# Interface changes in a minibinder against a Rhizobium DUF4304 protein

The target was a DUF4304 domain-containing protein from an unclassified Rhizobium.

Target sequence: MTADRDIVLDAVTEEARANGYKPVGKVYFYKEHPEVICVLNLQRSAWGPQHYLNAGVTFTRLATSKRPKFSGLHILWRADSLVLGERKSALSKALDLEVAMNDAERHRAIREETFRHAFAHLAECANEAKSLELAERIGAAVKQAVFAHKETENADSH

Starting minibinder: SIPPEDIGKTPEQFAESARLAERFYRELDRAETIEQLEALGAEVRALVAEGRVLYAAGDQVASEIGYAIEELEEELAQ

The two are predicted to dock like this:
């Protein structure tokens, strides 16, 4: 991380706060509801100077922590990942420090696209049912634990 | 959004990578020293090089380990 200034983190943090999210640590942002915890995570790549925005939801009935990290998300999508193959999304470009962009332009792009692809969707996730409706609509990953409760090899002992 | 390095991997390879990533998160939660965290990071990178942890999953886990090291270093410097 070059970091005379972390413009990416600054922009994400400002947008998260504008949407009522609370930062915990450096790169995790939370908004709690009775049934679900909405989460945004800024991931700094270990392989290069790019970043990713992981958005997701943890169901409190299944949670092992009130501050779930990436592995504790039950619904997950990557806000920057609407790109097919050869093209990067506007968010992905702004999150990639190898893409030429002045600071003001990058800041604005990150804020606008983080809202569009993360917080606007997360705003729909006020409970389990709405979160699952959102996940189906946008194709988010959903852990089977949210459904696999009692199928029938279930649990009854004979 | 699949990195080029992960294109063409089988469902079984994705599943093994996911299980390994979950193990790394459990070990990350238990790690108490810089040395333990550095060993975890080295193991993640080795498993990525071997193809057992996929590129995207390895990137995610290695990023978390890196933040954990930074946080512990800041704590120890106080």
């Amino acid at each position: 991380m070059t970091a005379d200034r972390d413009i990416v983190l600054d922009a994400v943090t400002e947008e998260a706060r504008a949407n009522g999210y609370k930062p915990v640590g450096k790169v995790y942002f939370y908004k709690e509801h009775p049934e679900v915890i909405c989460v945004l995570n800024l991931q700094r790549s270990a392989w290069g100077p790019q970043h990713y925005l992981n958005a997701g939801v943890t169901f409190t009935r299944l949670a092992t922590s009130k501050r779930p990290k990436f592995s504790g998300l039950h619904i997950l999508w990557r806000a920057d990942s609407l790109v097919l193959g050869e093209r990067k999304s506007a968010l992905s470009k702004a999150l990639d420090l190898e893409v030429a962009m002045n600071d003001a332009e990058r800041h604005r792009a990150i804020r606008e696209e983080t809202f569009r692809h993360a917080f606007a969707h997360l705003a729909e996730c006020a409970n389990e049912a709405k979160s699952l409706e959102l996940a189906e609509r946008i194709g988010a990953a959903v852990k089977q634990a949210v459904f696999a409760h009692k199928e029938t090899e279930n649990a009854d002992s004979h | 959004s699949i990195p080029p390095e992960d294109i063409g991997k089988t469902p079984e390879q994705f599943a093994e990578s996911a299980r390994l990533a979950e193990r790394f998160y459990r070990e990350l939660d238990r790690a108490e020293t810089i040395e333990q965290l550095e060993a975890l990071g080295a193991e993640v990178r080795a498993l990525v090089a071997e193809g057992r942890v996929l590129y995207a999953a390895g990137d995610q886990v290695a990023s978390e380990i890196g933040y954990a090291i930074e946080e512990l270093e800041e704590e120890l410097a106080q």

All structures and binding outcomes described here were predicted by computation, and none was measured.

## Y25W/G58M

Against the starting sequence, the first working design, Y25W/G58M was predicted to be severely damaging. Binder Tyr25, on helix 1, had rested against target Ser71, while Gly58, on helix 3, had grazed target Trp47. Both changes added bulk and may have crowded the interface, but the mutant had no reliable bound model in which to check this.

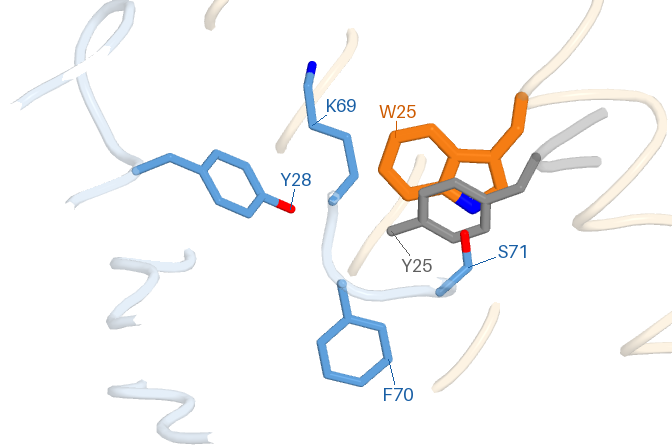
Y25W is shown near target Tyr28, Lys69, Phe70 and Ser71, with the old side chain gray, the new one orange and target residues blue. These views use one predicted model apiece and draw its polar contacts as dashes; the description keeps to bonds found in a majority of the models.

## G58V/E70D

G58V/E70D was also predicted to be highly damaging. Binder Glu70, on helix 3, had formed salt bridges with target Lys26 and Arg44. Aspartate kept the charge but shortened its reach, while valine put a branched side chain beside target Trp47. Either could explain why no dependable complex emerged.

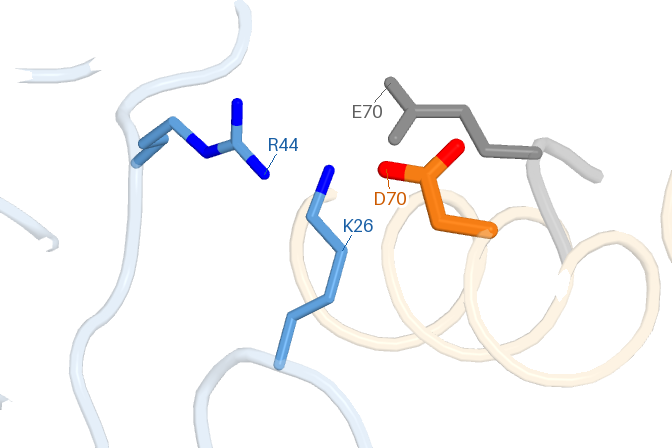
E70D is shown with target Lys26 and Arg44.

## A62V/E64K

Severe damage was predicted for A62V/E64K. On helix 3, Ala62 had only brushed target Ala46, whereas Glu64 had packed against target Tyr28 and hydrogen-bonded to it. Lysine cannot accept a hydrogen bond as a carboxylate does, and valine is less comfortable in a helix than alanine. The binding mode became uncertain, leaving both explanations open.

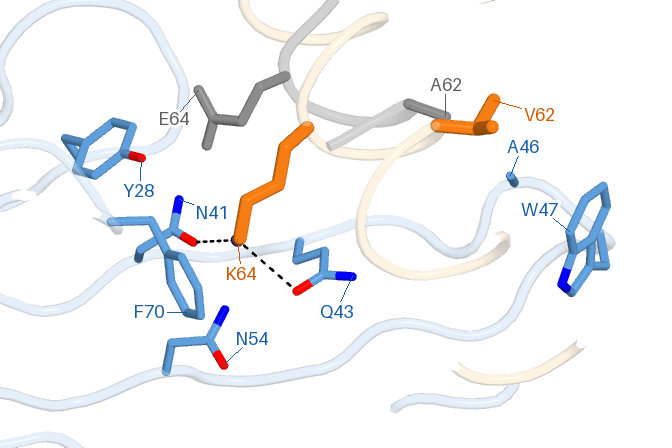
E64K and A62V are shown with target residues including Tyr28, Ala46 and Trp47.

## A62L/Y67E

The A62L/Y67E mutant was predicted to be advantageous and became the working design. Leu62 reached farther than alanine and packed against target Ala46 and Trp47. Farther along helix 3, Tyr67 had lain against target Val27 and Arg44; Glu67 kept the Val27 contact and formed a salt bridge with Arg44. Better hydrophobic packing and charge pairing probably helped, although their shares could not be separated.

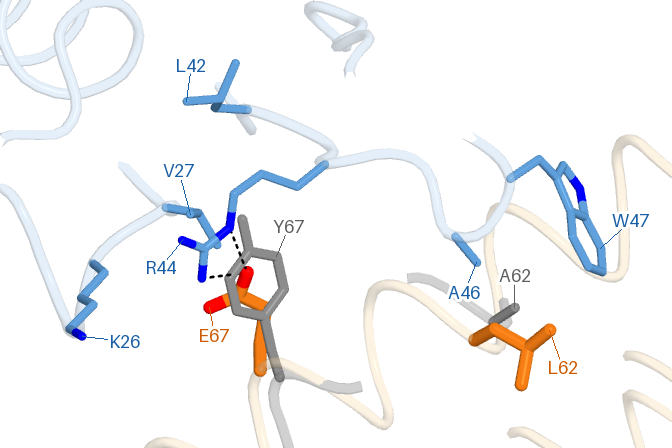
Y67E and A62L are shown with target residues including Val27, Arg44, Ala46 and Trp47.

## Y55M/L62V

Y55M/L62V was predicted to be very damaging. Tyr55, on helix 3, had packed against target Trp47 and made a backbone hydrogen bond to it. Methionine removed the aromatic ring, and valine shortened the side chain that had covered target Ala46 and Trp47. No convincing complex was found, perhaps because both changes weakened packing around the same tryptophan.

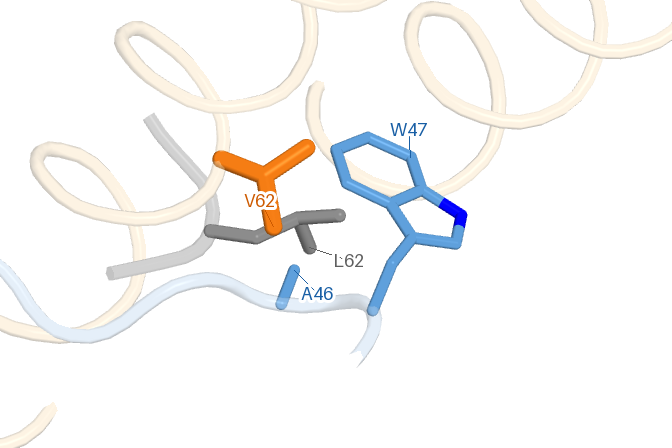
L62V is shown with target Ala46 and Trp47.

## Y25H/Q60S/E67F

Together, Y25H/Q60S/E67F were predicted to be strongly damaging. Gln60, on helix 3, had lain against target Gln43 and Phe70, which serine might be too short to reach. Histidine offered target Ser71 a smaller ring, and phenylalanine could not form a salt bridge with target Arg44. The mutant's placement was too uncertain to show which mattered.

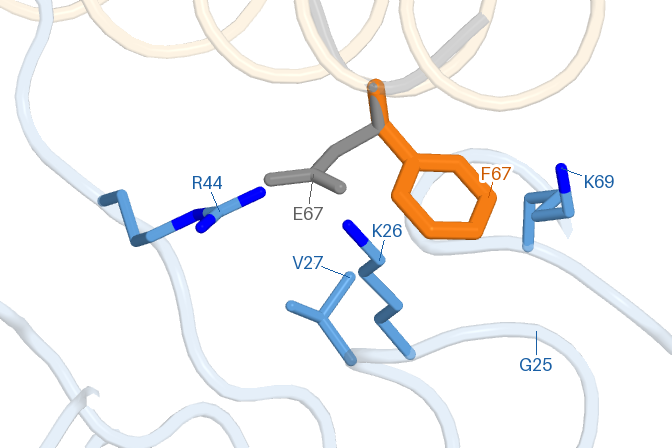
E67F, overlaid on the earlier design's pose, is shown with target residues including Val27 and Arg44.

## D59M/E67Q

The prediction for D59M/E67Q was severely damaging, with no trustworthy bound structure. Asp59, on helix 3, had hydrogen-bonded to target Ser45 and the backbone of Ala46, while packing against Ser45 and Trp47. Methionine is a poor substitute for a compact carboxylate beside such a loop. Gln67, meanwhile, lacked the charge that had paired with target Arg44.

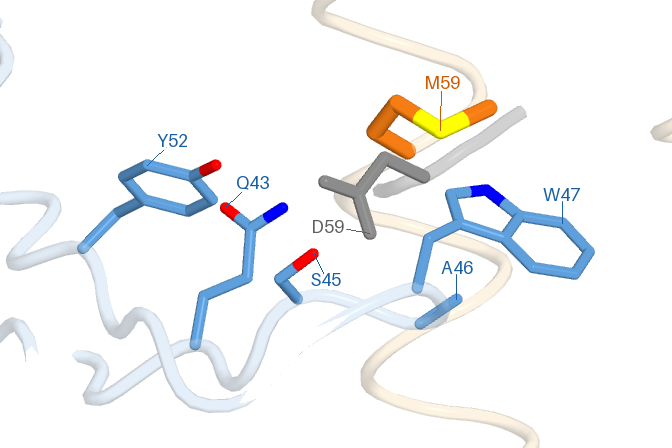
D59M is shown with target residues including Ser45, Ala46 and Trp47.

## V48S/Y55R

V48S/Y55R was predicted to be highly damaging. Val48 on helix 2 and Tyr55 on helix 3 had both packed against target Trp47. A small polar residue and a flexible charged one probably made a poorer seat for its indole ring, though the model could not place this mutant with confidence.

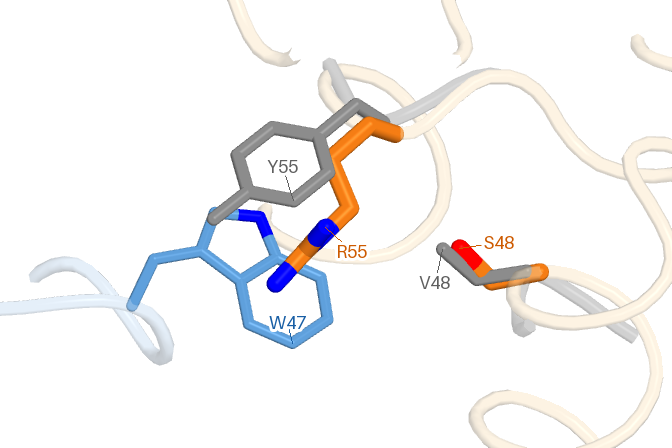
Y55R and V48S, overlaid on the earlier design's pose, are shown with target Trp47.

## P3S/G41A/E67Y

Combining P3S/G41A/E67Y was predicted to be very damaging. Binder positions 3, in a loop, and 41, on helix 2, made no lasting target contact before or after. The restored Tyr67 packed against target Val27 and Arg44 without the salt bridge. Binder Ser63 gained packing against target Gln43 and Arg44, but Trp47 lost its contact with Val48 and its hydrogen bond with Tyr55. The result suggested a preference for glutamate at 67, although the other changes could have acted indirectly.

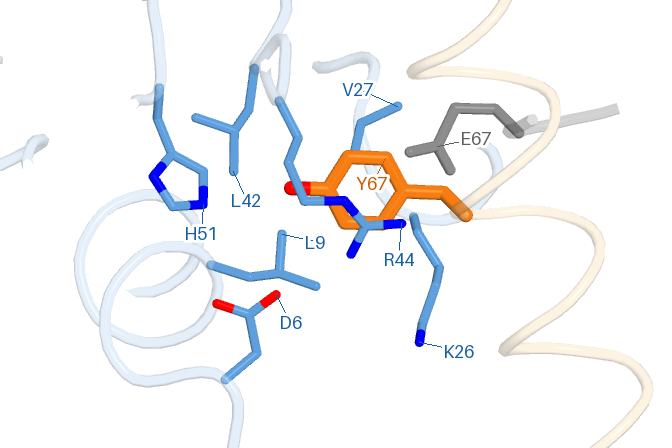
E67Y is shown with target residues including Lys26, Val27 and Arg44.

## V48E/E64D/E70Q

V48E/E64D/E70Q was predicted to be severely damaging. Asp64 preserved the hydrogen bond and packing with target Tyr28. However, Glu48 only skimmed target Trp47, and neutral Gln70 gave up the salt bridges to target Lys26 and Arg44 for glancing contact. The binder shifted and lost the Tyr55 backbone hydrogen bond, suggesting a loosened hold at both ends of the site.

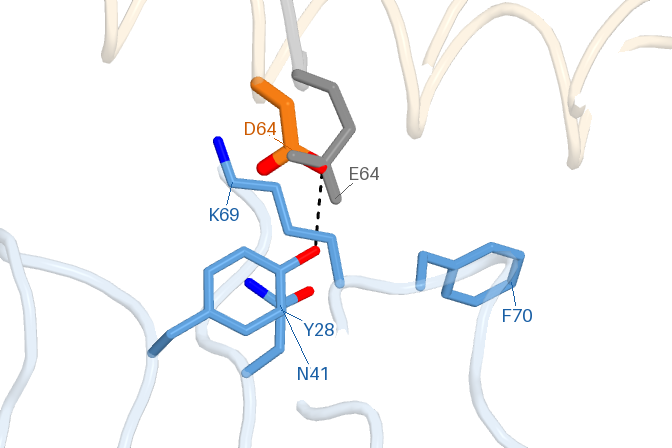
E64D is shown with target Tyr28, Asn41, Lys69 and Phe70.

## Y25L/V48R/Y55N

Heavy damage was predicted for Y25L/V48R/Y55N. Leucine replaced the ring beside target Ser71, while charged arginine and small, polar asparagine replaced the side chains that had enclosed target Trp47. No reliable binding mode remained. As with V48S/Y55R, loss of nonpolar surface around the tryptophan was a plausible cause.

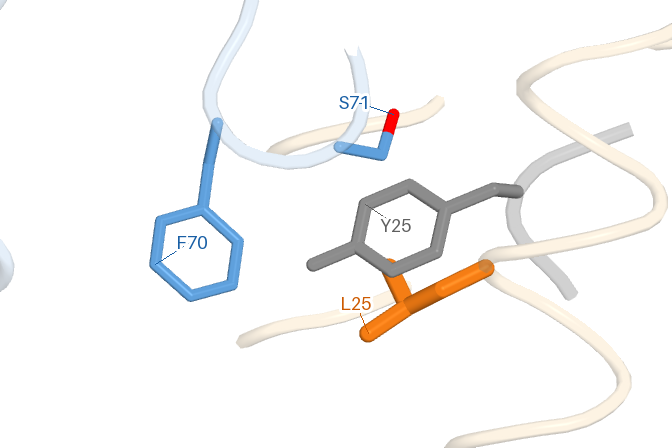
Y25L is shown with target Phe70 and Ser71.

## V48M/E64N/E67Y

The V48M/E64N/E67Y mutant was predicted to be strongly damaging, and its position on the target was unresolved. Methionine kept position 48 hydrophobic but altered its shape beside target Trp47. The other changes removed the carboxylates that had engaged target Tyr28 and Arg44, so the loss could not be assigned to methionine alone.

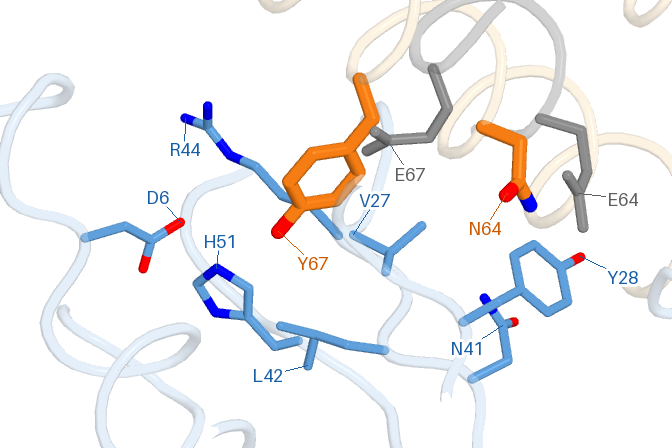
E67Y and E64N are shown with target residues including Val27, Tyr28 and Arg44.

## Y25L/E70Y

Y25L/E70Y was predicted to be damaging, though less so than the preceding mutant. Leu25 still touched target Ser71. Tyr70 packed against target Lys26 in place of the salt bridges to Lys26 and Arg44, and binder Glu74 also lost its bridge to Lys26. New contacts linked binder Asp59, Ser63 and Glu71 to target Tyr52, Gln43 and Lys69, respectively, but apparently did not compensate.

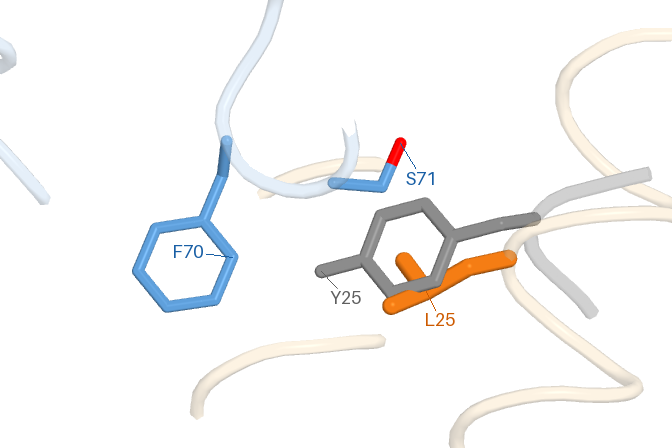
Y25L is shown beside target Phe70 and Ser71.

## Y25R/D59A

Y25R/D59A was predicted to be highly damaging and yielded no credible complex. Arginine put a positive charge where tyrosine had met target Ser71. Alanine removed the side chain that had hydrogen-bonded to target Ser45 and Ala46. With D59M/E67Q, this pointed toward a need for a hydrogen-bond acceptor at 59, though neither mutant isolated it.

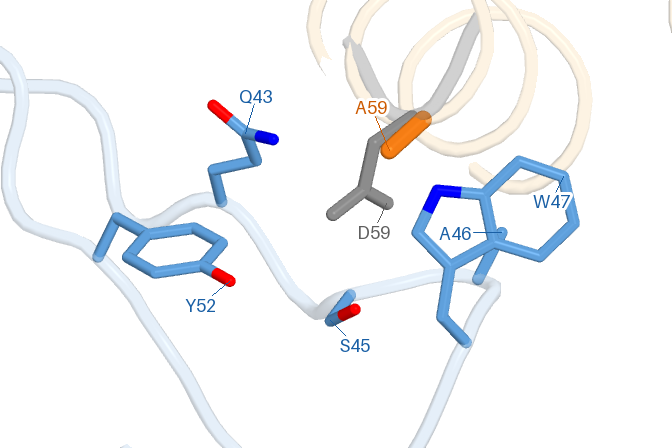
D59A, overlaid on the earlier design's pose, is shown with target residues including Ser45, Ala46 and Trp47.

## G58F/E67Q/E74R

For G58F/E67Q/E74R, the predicted effect was severely damaging. Gln67 removed the charge facing target Arg44, and Arg74, late in helix 3, reversed the one paired with target Lys26. Phenylalanine, like methionine and valine earlier, may have found too little room at 58 beside target Trp47. Without a dependable model, both repulsion and crowding remained conjecture.

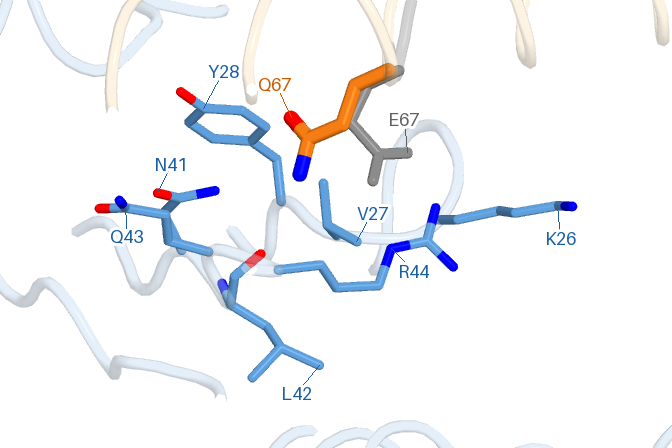
E67Q, overlaid on the earlier design's pose, is shown with target residues including Lys26, Val27 and Arg44.

## E5Q/L28I/V61I

E5Q/L28I/V61I was predicted to be advantageous, and these changes joined A62L/Y67E in the working design. Binder position 5 lay in a loop, 28 on helix 1 and 61 on helix 3, and none held a steady target contact before or after. The contacts did not explain the gain; the isoleucines may have adjusted packing within the binder.

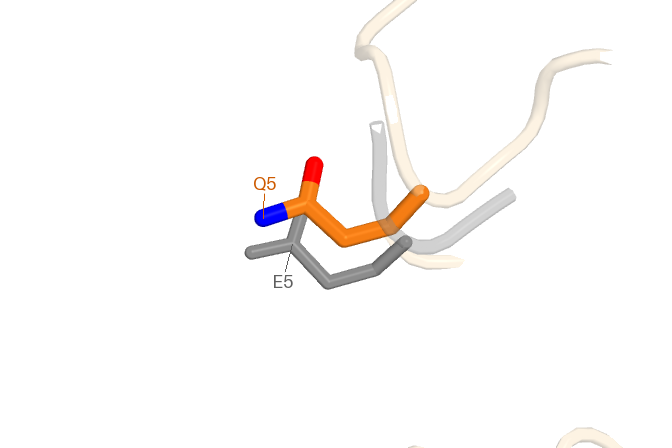
E5Q is shown with no target residue near enough to be drawn.

## R45L/E67W

The R45L/E67W pair was predicted to be very damaging. Binder Arg45, on helix 2, had brushed target Ala46 and Trp47, and leucine brushed only Trp47. Trp67 spread across target Leu9, Lys26, Val27 and Arg44 but forfeited the salt bridge. Binder Gln60 moved its hydrogen bond from target Gln43 to Asn41, Ser63 gained packing, and Tyr55 lost its backbone bond to Trp47. The broad ring may have gained surface at the expense of fit elsewhere.

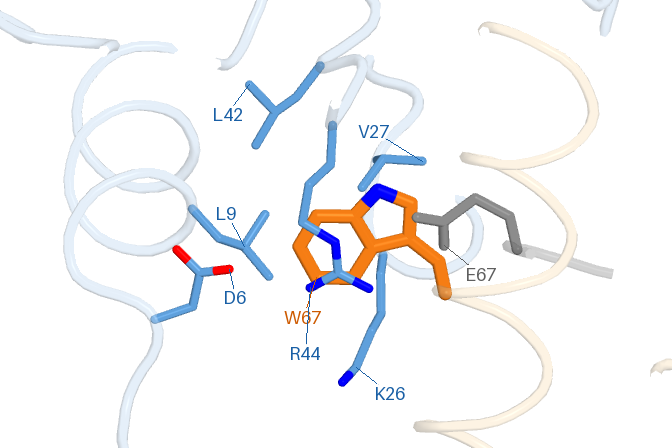
E67W is shown with target residues including Leu9, Lys26, Val27 and Arg44.

## D59M/E67W/E70W

D59M/E67W/E70W was predicted to be severely damaging, and no bound arrangement could be trusted. Asp59 had been hydrogen-bonding to target Ser45, Ala46 and Tyr52, while Glu67 paired with target Arg44 and Glu70 with both Lys26 and Arg44. Replacing all these carboxylates with large nonpolar groups probably left the target's polar groups without partners.

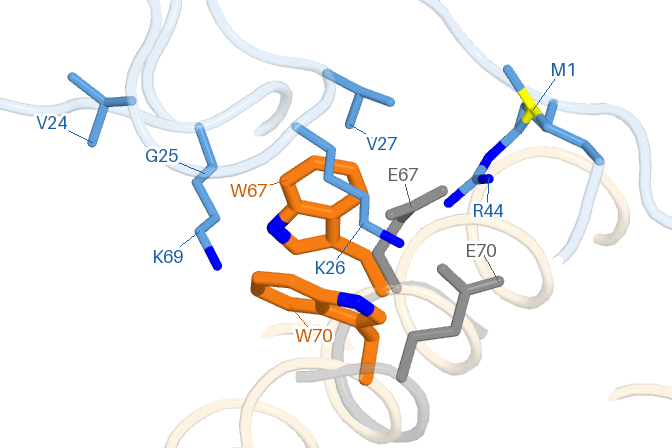
E67W and E70W, overlaid on the earlier design's pose, are shown with target residues including Lys26, Val27 and Arg44.

## G66E/E70F

G66E/E70F was predicted to be advantageous and was carried into the working design. Gly66, on helix 3, had made no steady target contact, but Glu66 formed a salt bridge with target Arg44. Binder Phe70 exchanged the old salt bridges for packing against target Gly25 and Lys26. Glu67 left Arg44, packed against target Lys26 and hydrogen-bonded to the backbone of Lys26 and Val27. Binder Gln60 and Ser63 lost their hydrogen bonds to target Gln43 and Arg44, respectively.

Aromatic residues at 70 had appeared earlier in damaging mutants, both of which lacked Glu66. By taking over Arg44, the new glutamate may have freed positions 67 and 70 for other contacts, although neither change was tested alone.

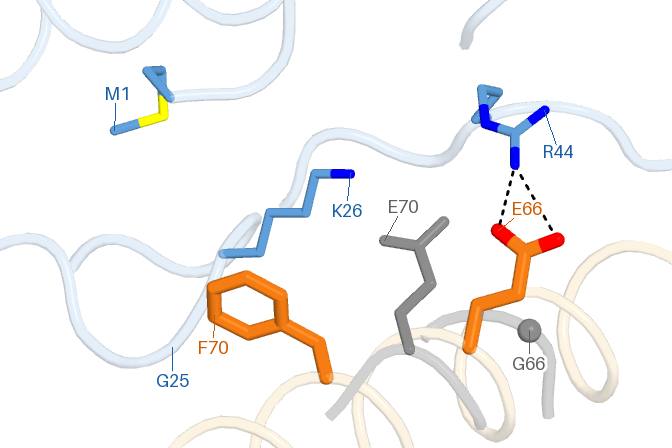
E70F and G66E are shown with target Met1, Gly25, Lys26 and Arg44.

## The final design

The best design carried E5Q/L28I/V61I/A62L/G66E/Y67E/E70F. Together these changes were predicted to be strongly advantageous relative to the start, and the interface was modelled with confidence.

Final sequence: SIPPQDIGKTPEQFAESARLAERFYREIDRAETIEQLEALGAEVRALVAEGRVLYAAGDQILSEIEEAIFELEEELAQ

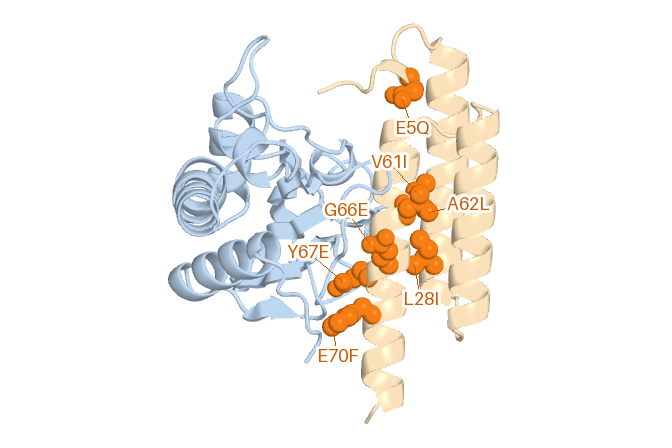
The final complex is shown with the target pale blue, the binder pale orange and side chains that differ from the start as orange spheres.

## What the target wants from a binder

The predictions favored a snug, largely nonpolar seat for target Trp47, built from binder Val48, Tyr55 and Leu62, with glycine at 58. They also favored a compact hydrogen-bond acceptor, Asp59, against target Ser45 and Ala46. In the final model, binder Gln60 packed against target Gln43 and Phe70 and hydrogen-bonded to Asn54, Glu64 engaged target Tyr28, and Tyr25 rested on target Ser71.

Toward the end of helix 3, the predictions favored acidic side chains: Glu66 for target Arg44, Glu67 for the backbone of target Lys26 and Val27, and Glu71 for target Lys69. A ring at binder position 70 was favored only as phenylalanine alongside Glu66.

They disfavored polar or charged replacements at 48 and 55, added bulk at 58, loss of the carboxylate at 59 or 67, and positive charge at 64 or 74. Because every mutant combined changes, these preferences rested on patterns across mutants and modelled contacts, and were less certain for any single residue.